# An antibody against the TRAM domain of RimO

Let us begin with the surface the antibody covered. On the TRAM domain of Thermus thermophilus RimO, the ribosomal protein uS12 methylthiotransferase, it lay across several strands and their neighbouring loops, where acidic side chains mingled with leucine, tyrosine and proline. Every structure and binding outcome here was computed, and nothing was measured in an assay.

The target: QRFVGKTLEVLVDELPEPGLAVGRTYRDSPGIDGVVYVETDGTVRVGERIPVRILRADTYDLHGVQA

The starting antibody Fv: VH: EVQLQQPGPVLVKPGASVRMSCKASGYTDTYYVFNWVKQSHGKSLEWIGIIYFNLDIKKYNQKFKGKATLTVDTSSSTAYMELNSLTSEDSAVYYCTRGPLLPREDKLPEYWGQGTSVTVSS VL: DVVLTQTPLSLPVNIGDQASISCKSTKSVVDVNGTSWLDWYLQKPGQSPQLLIYLASNRASGVPDRFSGSGSGTDFTLKISRVEAEDLGVYYCFQRLYERTFGSGTKLEIK

Predicted complex (target, then binder):
Amino acid sequence: QRFVGKTLEVLVDELPEPGLAVGRTYRDSPGIDGVVYVETDGTVRVGERIPVRILRADTYDLHGVQA
Amino acid sequence: EVQLQQPGPVLVKPGASVRMSCKASGYTDTYYVFNWVKQSHGKSLEWIGIIYFNLDIKKYNQKFKGKATLTVDTSSSTAYMELNSLTSEDSAVYYCTRGPLLPREDKLPEYWGQGTSVTVSS
Amino acid sequence: DVVLTQTPLSLPVNIGDQASISCKSTKSVVDVNGTSWLDWYLQKPGQSPQLLIYLASNRASGVPDRFSGSGSGTDFTLKISRVEAEDLGVYYCFQRLYERTFGSGTKLEIK
């Protein structure tokens, strides 16, 4: 909820497919229990830290787009 | 066991629309994908589009933009495809598939429905 | 627009033979992480397609180890080490790095 509209740094953990990444924010970003799903440009590497604009939040996870 | 249920054969007239369902049962995953695939008689497979369940993401094959509309009902785990302005070229078997978004965590295989045969005939 | 061309179109074999099917793409289907976004499907007569191999070389759940996938870049191969009657059907490669496309298909049939 409080993260919607903000840009967070996301560490990319894996790519379920080329234009979609799954990652996490800072461990000192309280209120996030799960992961961040990110629409990407398809050139993102696993292990990269990318800026993500948060569009939605559900109970445990955030959804956003690469900023 | 996991099942994907698609309706049986349909016969429709040119110019009409058809909306077909793909009901998933036995799944507990939060995130997964539905794909739709066309197979005309004696021809290869054509990917129509994908919808990411619970992520509000849809992607279409450029050829099918304006022809196909994909939706989901999250409460019933049912995907839908509507084909509009039907012509004889739309006569085909239409498959839905459901697969995991995160294969490492799910371990459930990709499943295909049995297909819906659509025949467009005057 | 990525085209996948399979050879041969028809592959007659005897039970027990090794079979090899080629899939060539017009563009590399390997991403910046080294992941090959190339899958293989089998459509047995009268059935829906089923996934055999994902990401070039990983067998899907329940797929026998006589099936193996290999390759990189634009060239991929599916091998069946000892063909059984249940392996008959049409094999398709499928890429999903770009807008998803299926290959032309290879029909495996017994002589």

Numbering runs sequentially along each chain. I will label antibody residues heavy or light; the rest belong to the target.

At the outset, heavy Y31 rested against Y37 and H63 and hydrogen-bonded to D58, D61 and H63. Heavy L101, heavy L102 and light W37 gathered around the loop from P16 to P18, where light R100 paired with E17. Light N33 held the backbone of V44 and V46. Each step began from the best design so far and was judged against it.

## Step 1: heavy Y52S/I57V, light V32Y/R100Q

These substitutions made for a far worse predicted binder. Heavy Y52 had hydrogen-bonded to E17 and light R100 had balanced its charge, while heavy I57 touched E39 and light V32 touched R45. The variant could not be placed reliably, but taking those partners from E17 was a plausible cause.

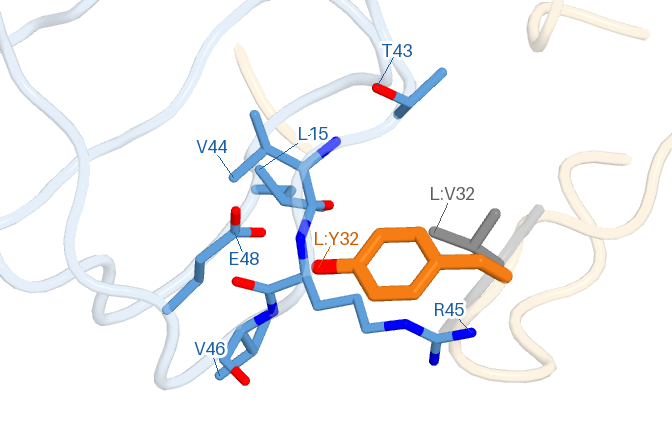
Light V32Y overlaid on the earlier pose near T43, R45 and V46, with the old side chain gray, the new one orange and target residues blue. Throughout, dashed lines are the polar contacts of just the one model drawn; the text goes by what most predictions agree on, which may be fewer bonds.

## Step 2: heavy Y52K/L55V/R104Y, light L97I

This sequence was predicted to bind far more loosely. Heavy Y52 had covered E17 and L20, heavy L55 had met Y37 and H63, and light L97 had met P18; heavy R104 only grazed E14. No dependable pose emerged. A lysine near E17 might sound attractive, but perhaps it could not replace the ring's packing.

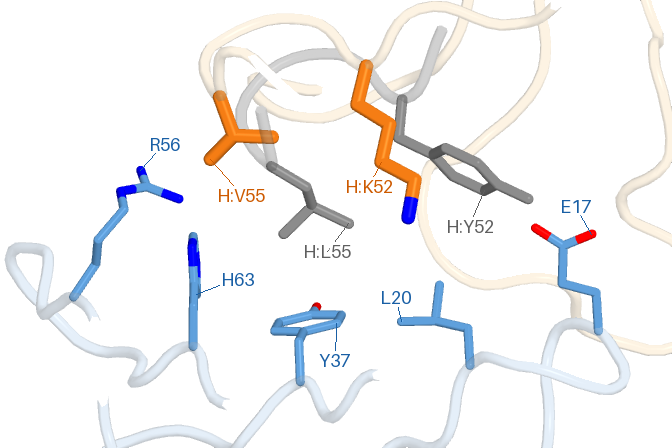
Heavy Y52K/L55V overlaid on the earlier pose, with E17, L20, Y37 and H63.

## Step 3: light W37K/R100Y

The light W37K/R100Y variant bound far worse in the prediction. The tryptophan had spread across P16, E17 and P18, and the arginine had formed a salt bridge with E17. With both gone the pose became uncertain, possibly because a slender lysine could not cover that loop.

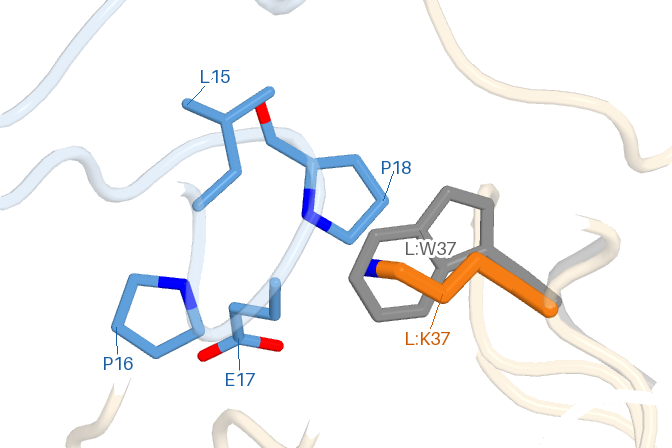
Light W37K overlaid on the earlier pose, beside P16, E17 and P18.

## Step 4: heavy Y52M, light L97P

In this mutant, predicted binding was enhanced. Heavy M52 still lay against E17, though without the tyrosine's hydrogen bond, and light P97 met P18 as the leucine had. Meanwhile light R96 gained a salt bridge to E17 and contact with P18, which may have outweighed the lost bond. Both substitutions were carried forward.

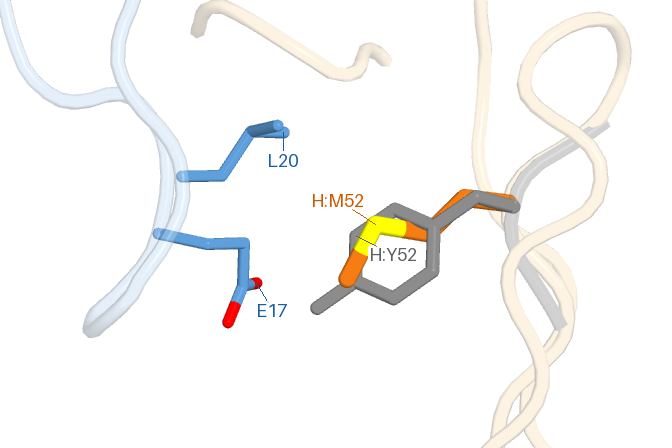
Heavy Y52M beside E17 and L20.

## Step 5: heavy T30K/K58I/L102F, light R100K

These substitutions were expected to improve binding. Heavy T30 had lacked a steady partner, whereas the lysine formed salt bridges with D58 and D61. Heavy F102 kept the leucine's contacts with E14 and P16 and also reached V22. Light K100 maintained the bridge to E17, and heavy position 58 stayed out of contact.

Some contacts went, including the bond from heavy Y31 to D58, but better charge matching and broader packing probably compensated. All four substitutions were kept.

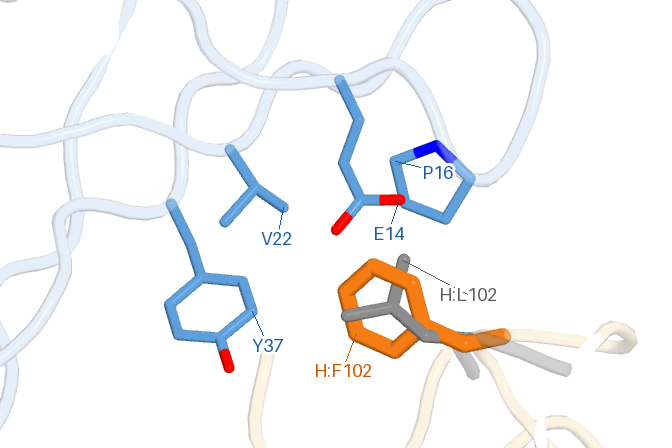
Heavy L102F among E14, P16, V22 and Y37.

## Step 6: heavy Y31F/L55E/L101F, light D31T

This combination made for a much poorer predicted binder, with no trustworthy pose. Heavy Y31 lost the hydroxyl suited to bonding with D61 and H63. Both heavy leucines had rested on L20 and Y37, where a charge or a bulkier ring may have fitted badly. Light D31 had only brushed L15.

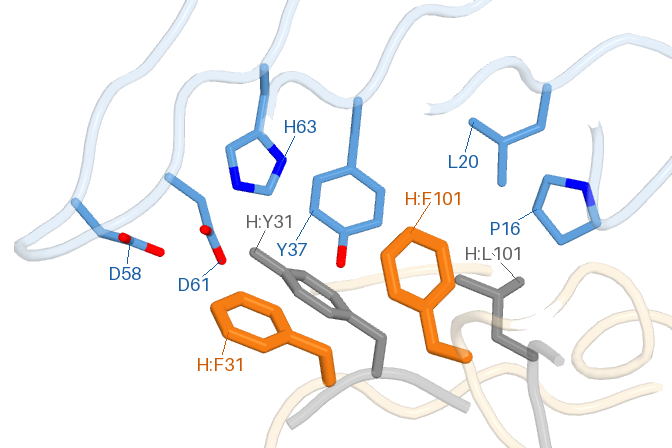
Heavy Y31F/L101F overlaid on the earlier pose, with L20, Y37, D61 and H63.

## Step 7: heavy K30T/M52F/R104K, light K100R

This sequence bound with about the same computed tightness. Heavy T30 gave up the bridges to D58 and D61, while heavy Y31 regained its bond to D58 and lost that to H63. Heavy F52 covered E17 and L20 like the methionine, light R100 still paired with E17, and heavy position 104 remained free. Gains and losses may have cancelled, and the variant was not adopted.

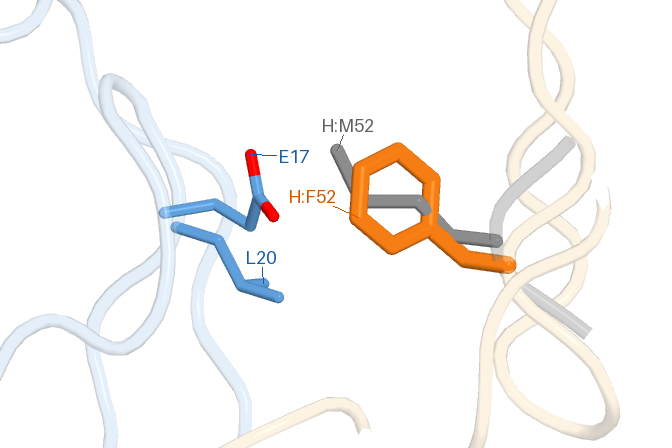
Heavy M52F beside E17 and L20.

## Step 8: heavy Y32S/M52F/K107I, light P97L

This variant was predicted to bind better. The substituted residues' own contacts did not explain why: heavy positions 32 and 107 had no steady partner before or after, heavy F52 kept E17 and L20, and light position 97 remained marginal.

The benefit may have been indirect. Heavy K59 gained a hydrogen bond to the T40 backbone, heavy L55 reached H63 and light D31 reached T43, although some packing on P16 and P18 disappeared. This became the best design so far.

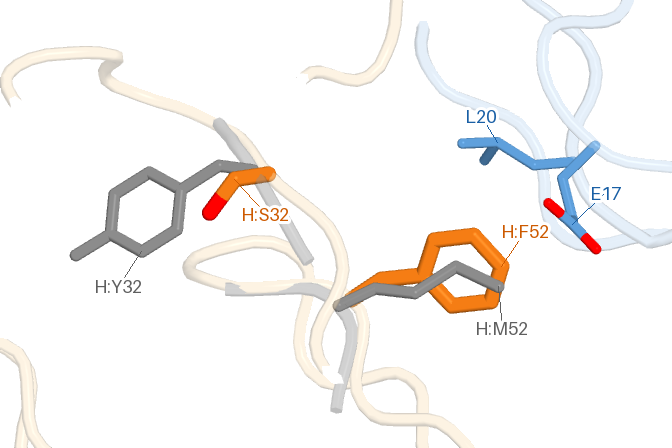
Heavy Y32S/M52F, shown with E17 and L20.

## Step 9: heavy Y31N, light D31Y

Here, predicted binding was greatly diminished, and the pose was unresolved. Heavy Y31 had combined packing on Y37 and H63 with bonds to D58, D61 and H63, and asparagine was probably too short to do both. A tyrosine replacing light D31 might also have crowded T43.

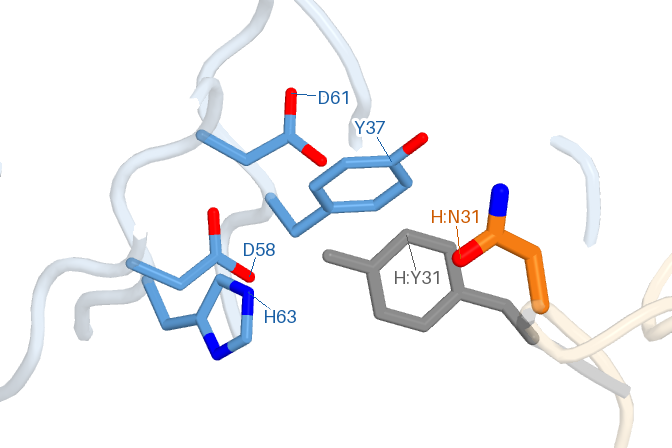
Heavy Y31N overlaid on the earlier pose, with Y37, D58, D61 and H63.

## Step 10: heavy L55M/I57T/L101I, light L97I

These substitutions were expected to weaken binding severely. Heavy L55 and heavy L101 had shared L20 and Y37, heavy I57 had leaned on E39, and light L97 had skimmed P18 and T43. No reliable pose remained. Since most replacements were still hydrophobic, I would infer that side-chain shape mattered too.

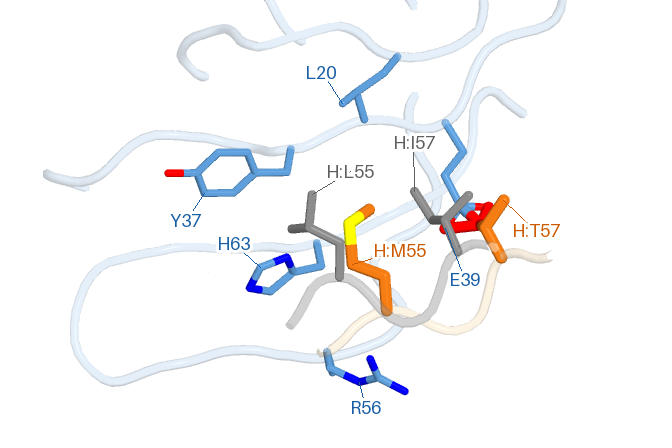
Heavy L55M/I57T, shown with L20, Y37, E39 and H63.

## Step 11: heavy F52Y/N54G/D56L, light Y98H

This set made for a worse predicted binder. Heavy N54G lost a backbone hydrogen bond to R56, and heavy D56L lost a salt bridge to the same arginine. A new backbone bond from heavy L55 to R56 apparently did not make up for them. Heavy Y52 packed as the phenylalanine had, and light position 98 stayed out of contact.

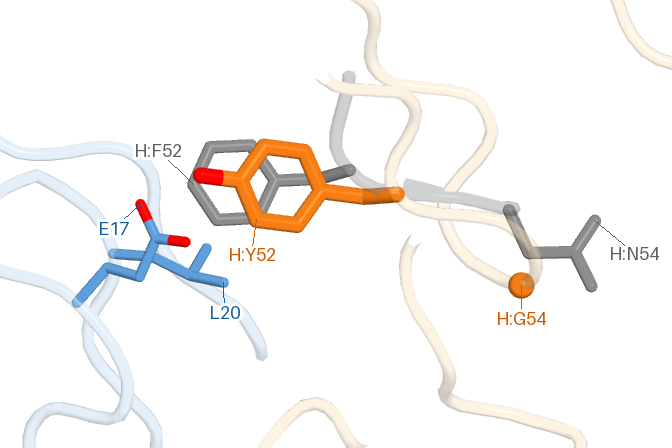
Heavy F52Y/N54G, shown with E17 and L20.

## Step 12: heavy K30T/F52Y/I107K, light K100R

This sequence was modelled as binding much more loosely. Heavy Y52 gained a hydrogen bond to E17, light R100 kept its bridge, and heavy position 107 remained free. But heavy T30 lost D58 and D61, and heavy K59 let go of T40.

Recall that heavy K30T and light K100R were tolerated in step 7. That cast suspicion on heavy F52Y/I107K, or on the combination, without isolating a cause.

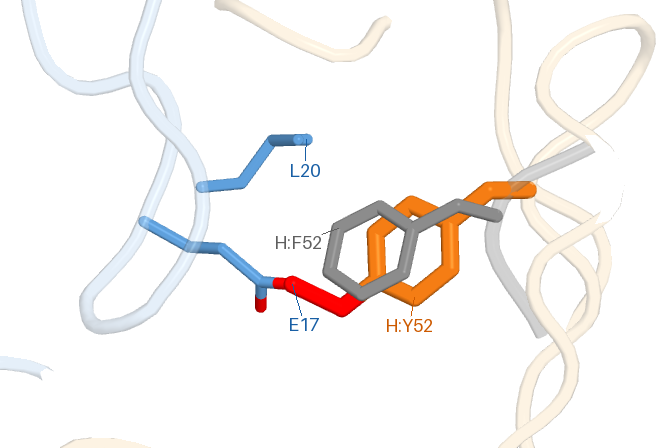
Heavy F52Y beside E17 and L20.

## Step 13: heavy Y31F, light N33Q/R96Q/L97V

This variant bound far worse in the prediction and found no convincing pose. Heavy Y31 again lost its hydroxyl, light N33 was lengthened where it had bonded to the V44 and V46 backbone, and light R96 lost the charge that paired with E17. Light L97 had been peripheral, so the polar changes seemed the likelier causes.

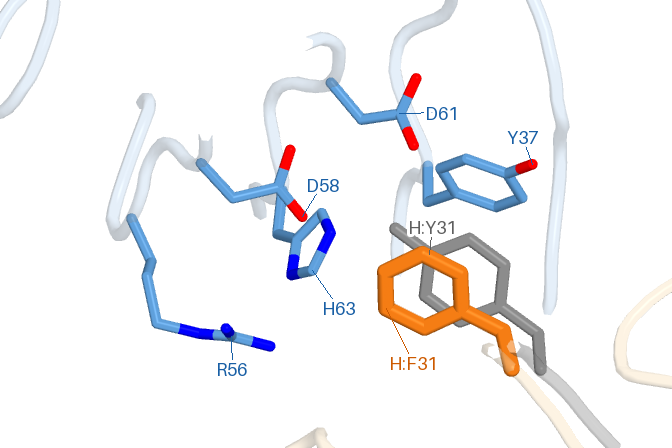
Heavy Y31F overlaid on the earlier pose, near Y37, D58, D61 and H63.

## Step 14: heavy Y31T/N54Y/F102I, light N33G

In this mutant, computed binding fell sharply. The rings of heavy Y31, on Y37 and H63, and heavy F102, on E14, P16 and V22, gave way to smaller branched residues. Light N33 lost the side chain facing V44 and V46, and heavy N54, whose backbone had bonded to R56, grew bulkier. Without a credible pose, the damage could not be apportioned.

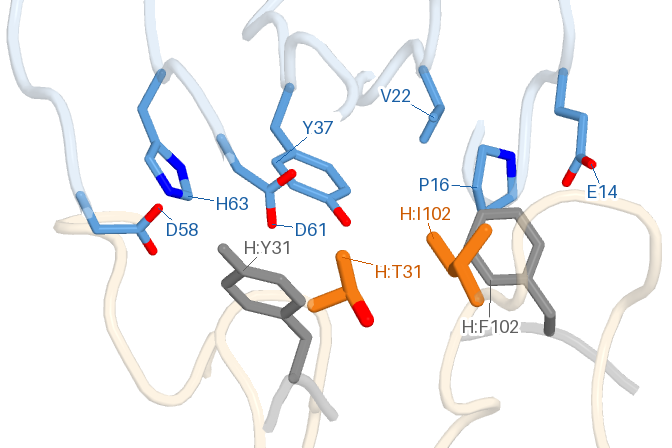
Heavy Y31T/F102I overlaid on the earlier pose, with E14, P16, V22, Y37 and H63.

## Step 15: heavy Y31W/K59P

Heavy Y31W/K59P was expected to weaken binding greatly, and its placement was uncertain. Tryptophan offered a ring but no hydroxyl for D58, D61 and H63. Heavy K59 had touched E39 and bonded to the T40 backbone; proline may have removed those contacts and distorted the antibody's own backbone.

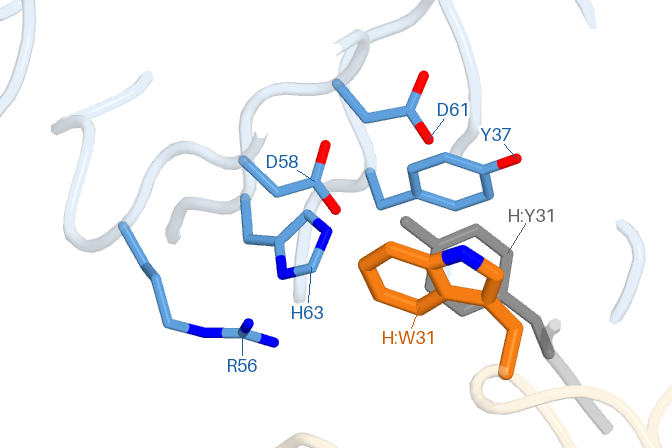
Heavy Y31W overlaid on the earlier pose, among Y37, D58, D61 and H63.

## What this target wanted from a binder

The best design overall came from step 8. It carried heavy T30K/Y32S/Y52F/K58I/L102F/K107I and light R100K, and was predicted to bind far better than the start, with moderate confidence in its interface.

Its sequence: VH: EVQLQQPGPVLVKPGASVRMSCKASGYTDKYSVFNWVKQSHGKSLEWIGIIFFNLDIIKYNQKFKGKATLTVDTSSSTAYMELNSLTSEDSAVYYCTRGPLFPREDILPEYWGQGTSVTVSS VL: DVVLTQTPLSLPVNIGDQASISCKSTKSVVDVNGTSWLDWYLQKPGQSPQLLIYLASNRASGVPDRFSGSGSGTDFTLKISRVEAEDLGVYYCFQRLYEKTFGSGTKLEIK

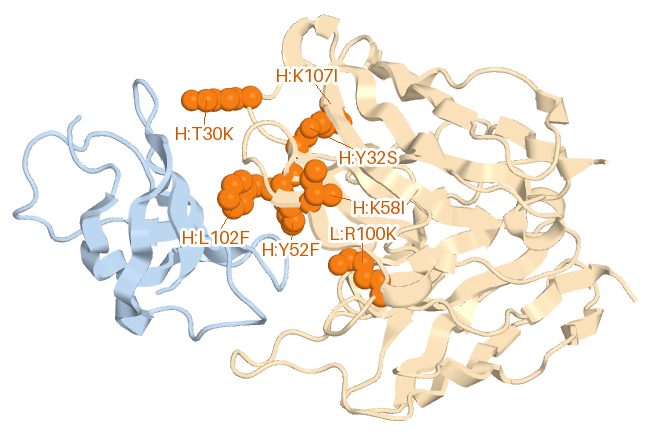
The final complex, with the target pale blue, the antibody pale orange and side chains that differ from the start as orange spheres.

So what should we take away? Substitutions always came in groups, so each preference is an inference. The predictions favored tyrosine at heavy 31, with its ring on Y37 and H63 and its hydroxyl toward D58 and D61. Every variant that replaced it fared far worse.

They favored hydrophobic cover of the proper shape: leucines at heavy 55 and 101 over L20 and Y37, phenylalanine at heavy 102 over P16 and V22, and tryptophan at light 37 along the E17 loop. At heavy 52, methionine and phenylalanine appeared in improved designs, so a hydrogen bond to E17 seemed dispensable there.

They also favored matched polar partners: positive charges at light 96 and 100 for E17, aspartate at heavy 56 for R56, asparagine at light 33 and lysine at heavy 59 for target backbone, and, less certainly, lysine at heavy 30 for D58 and D61. The changes to avoid, by these predictions, were replacing heavy Y31, reshaping the leucines over Y37, and stripping E17 of its positive partners.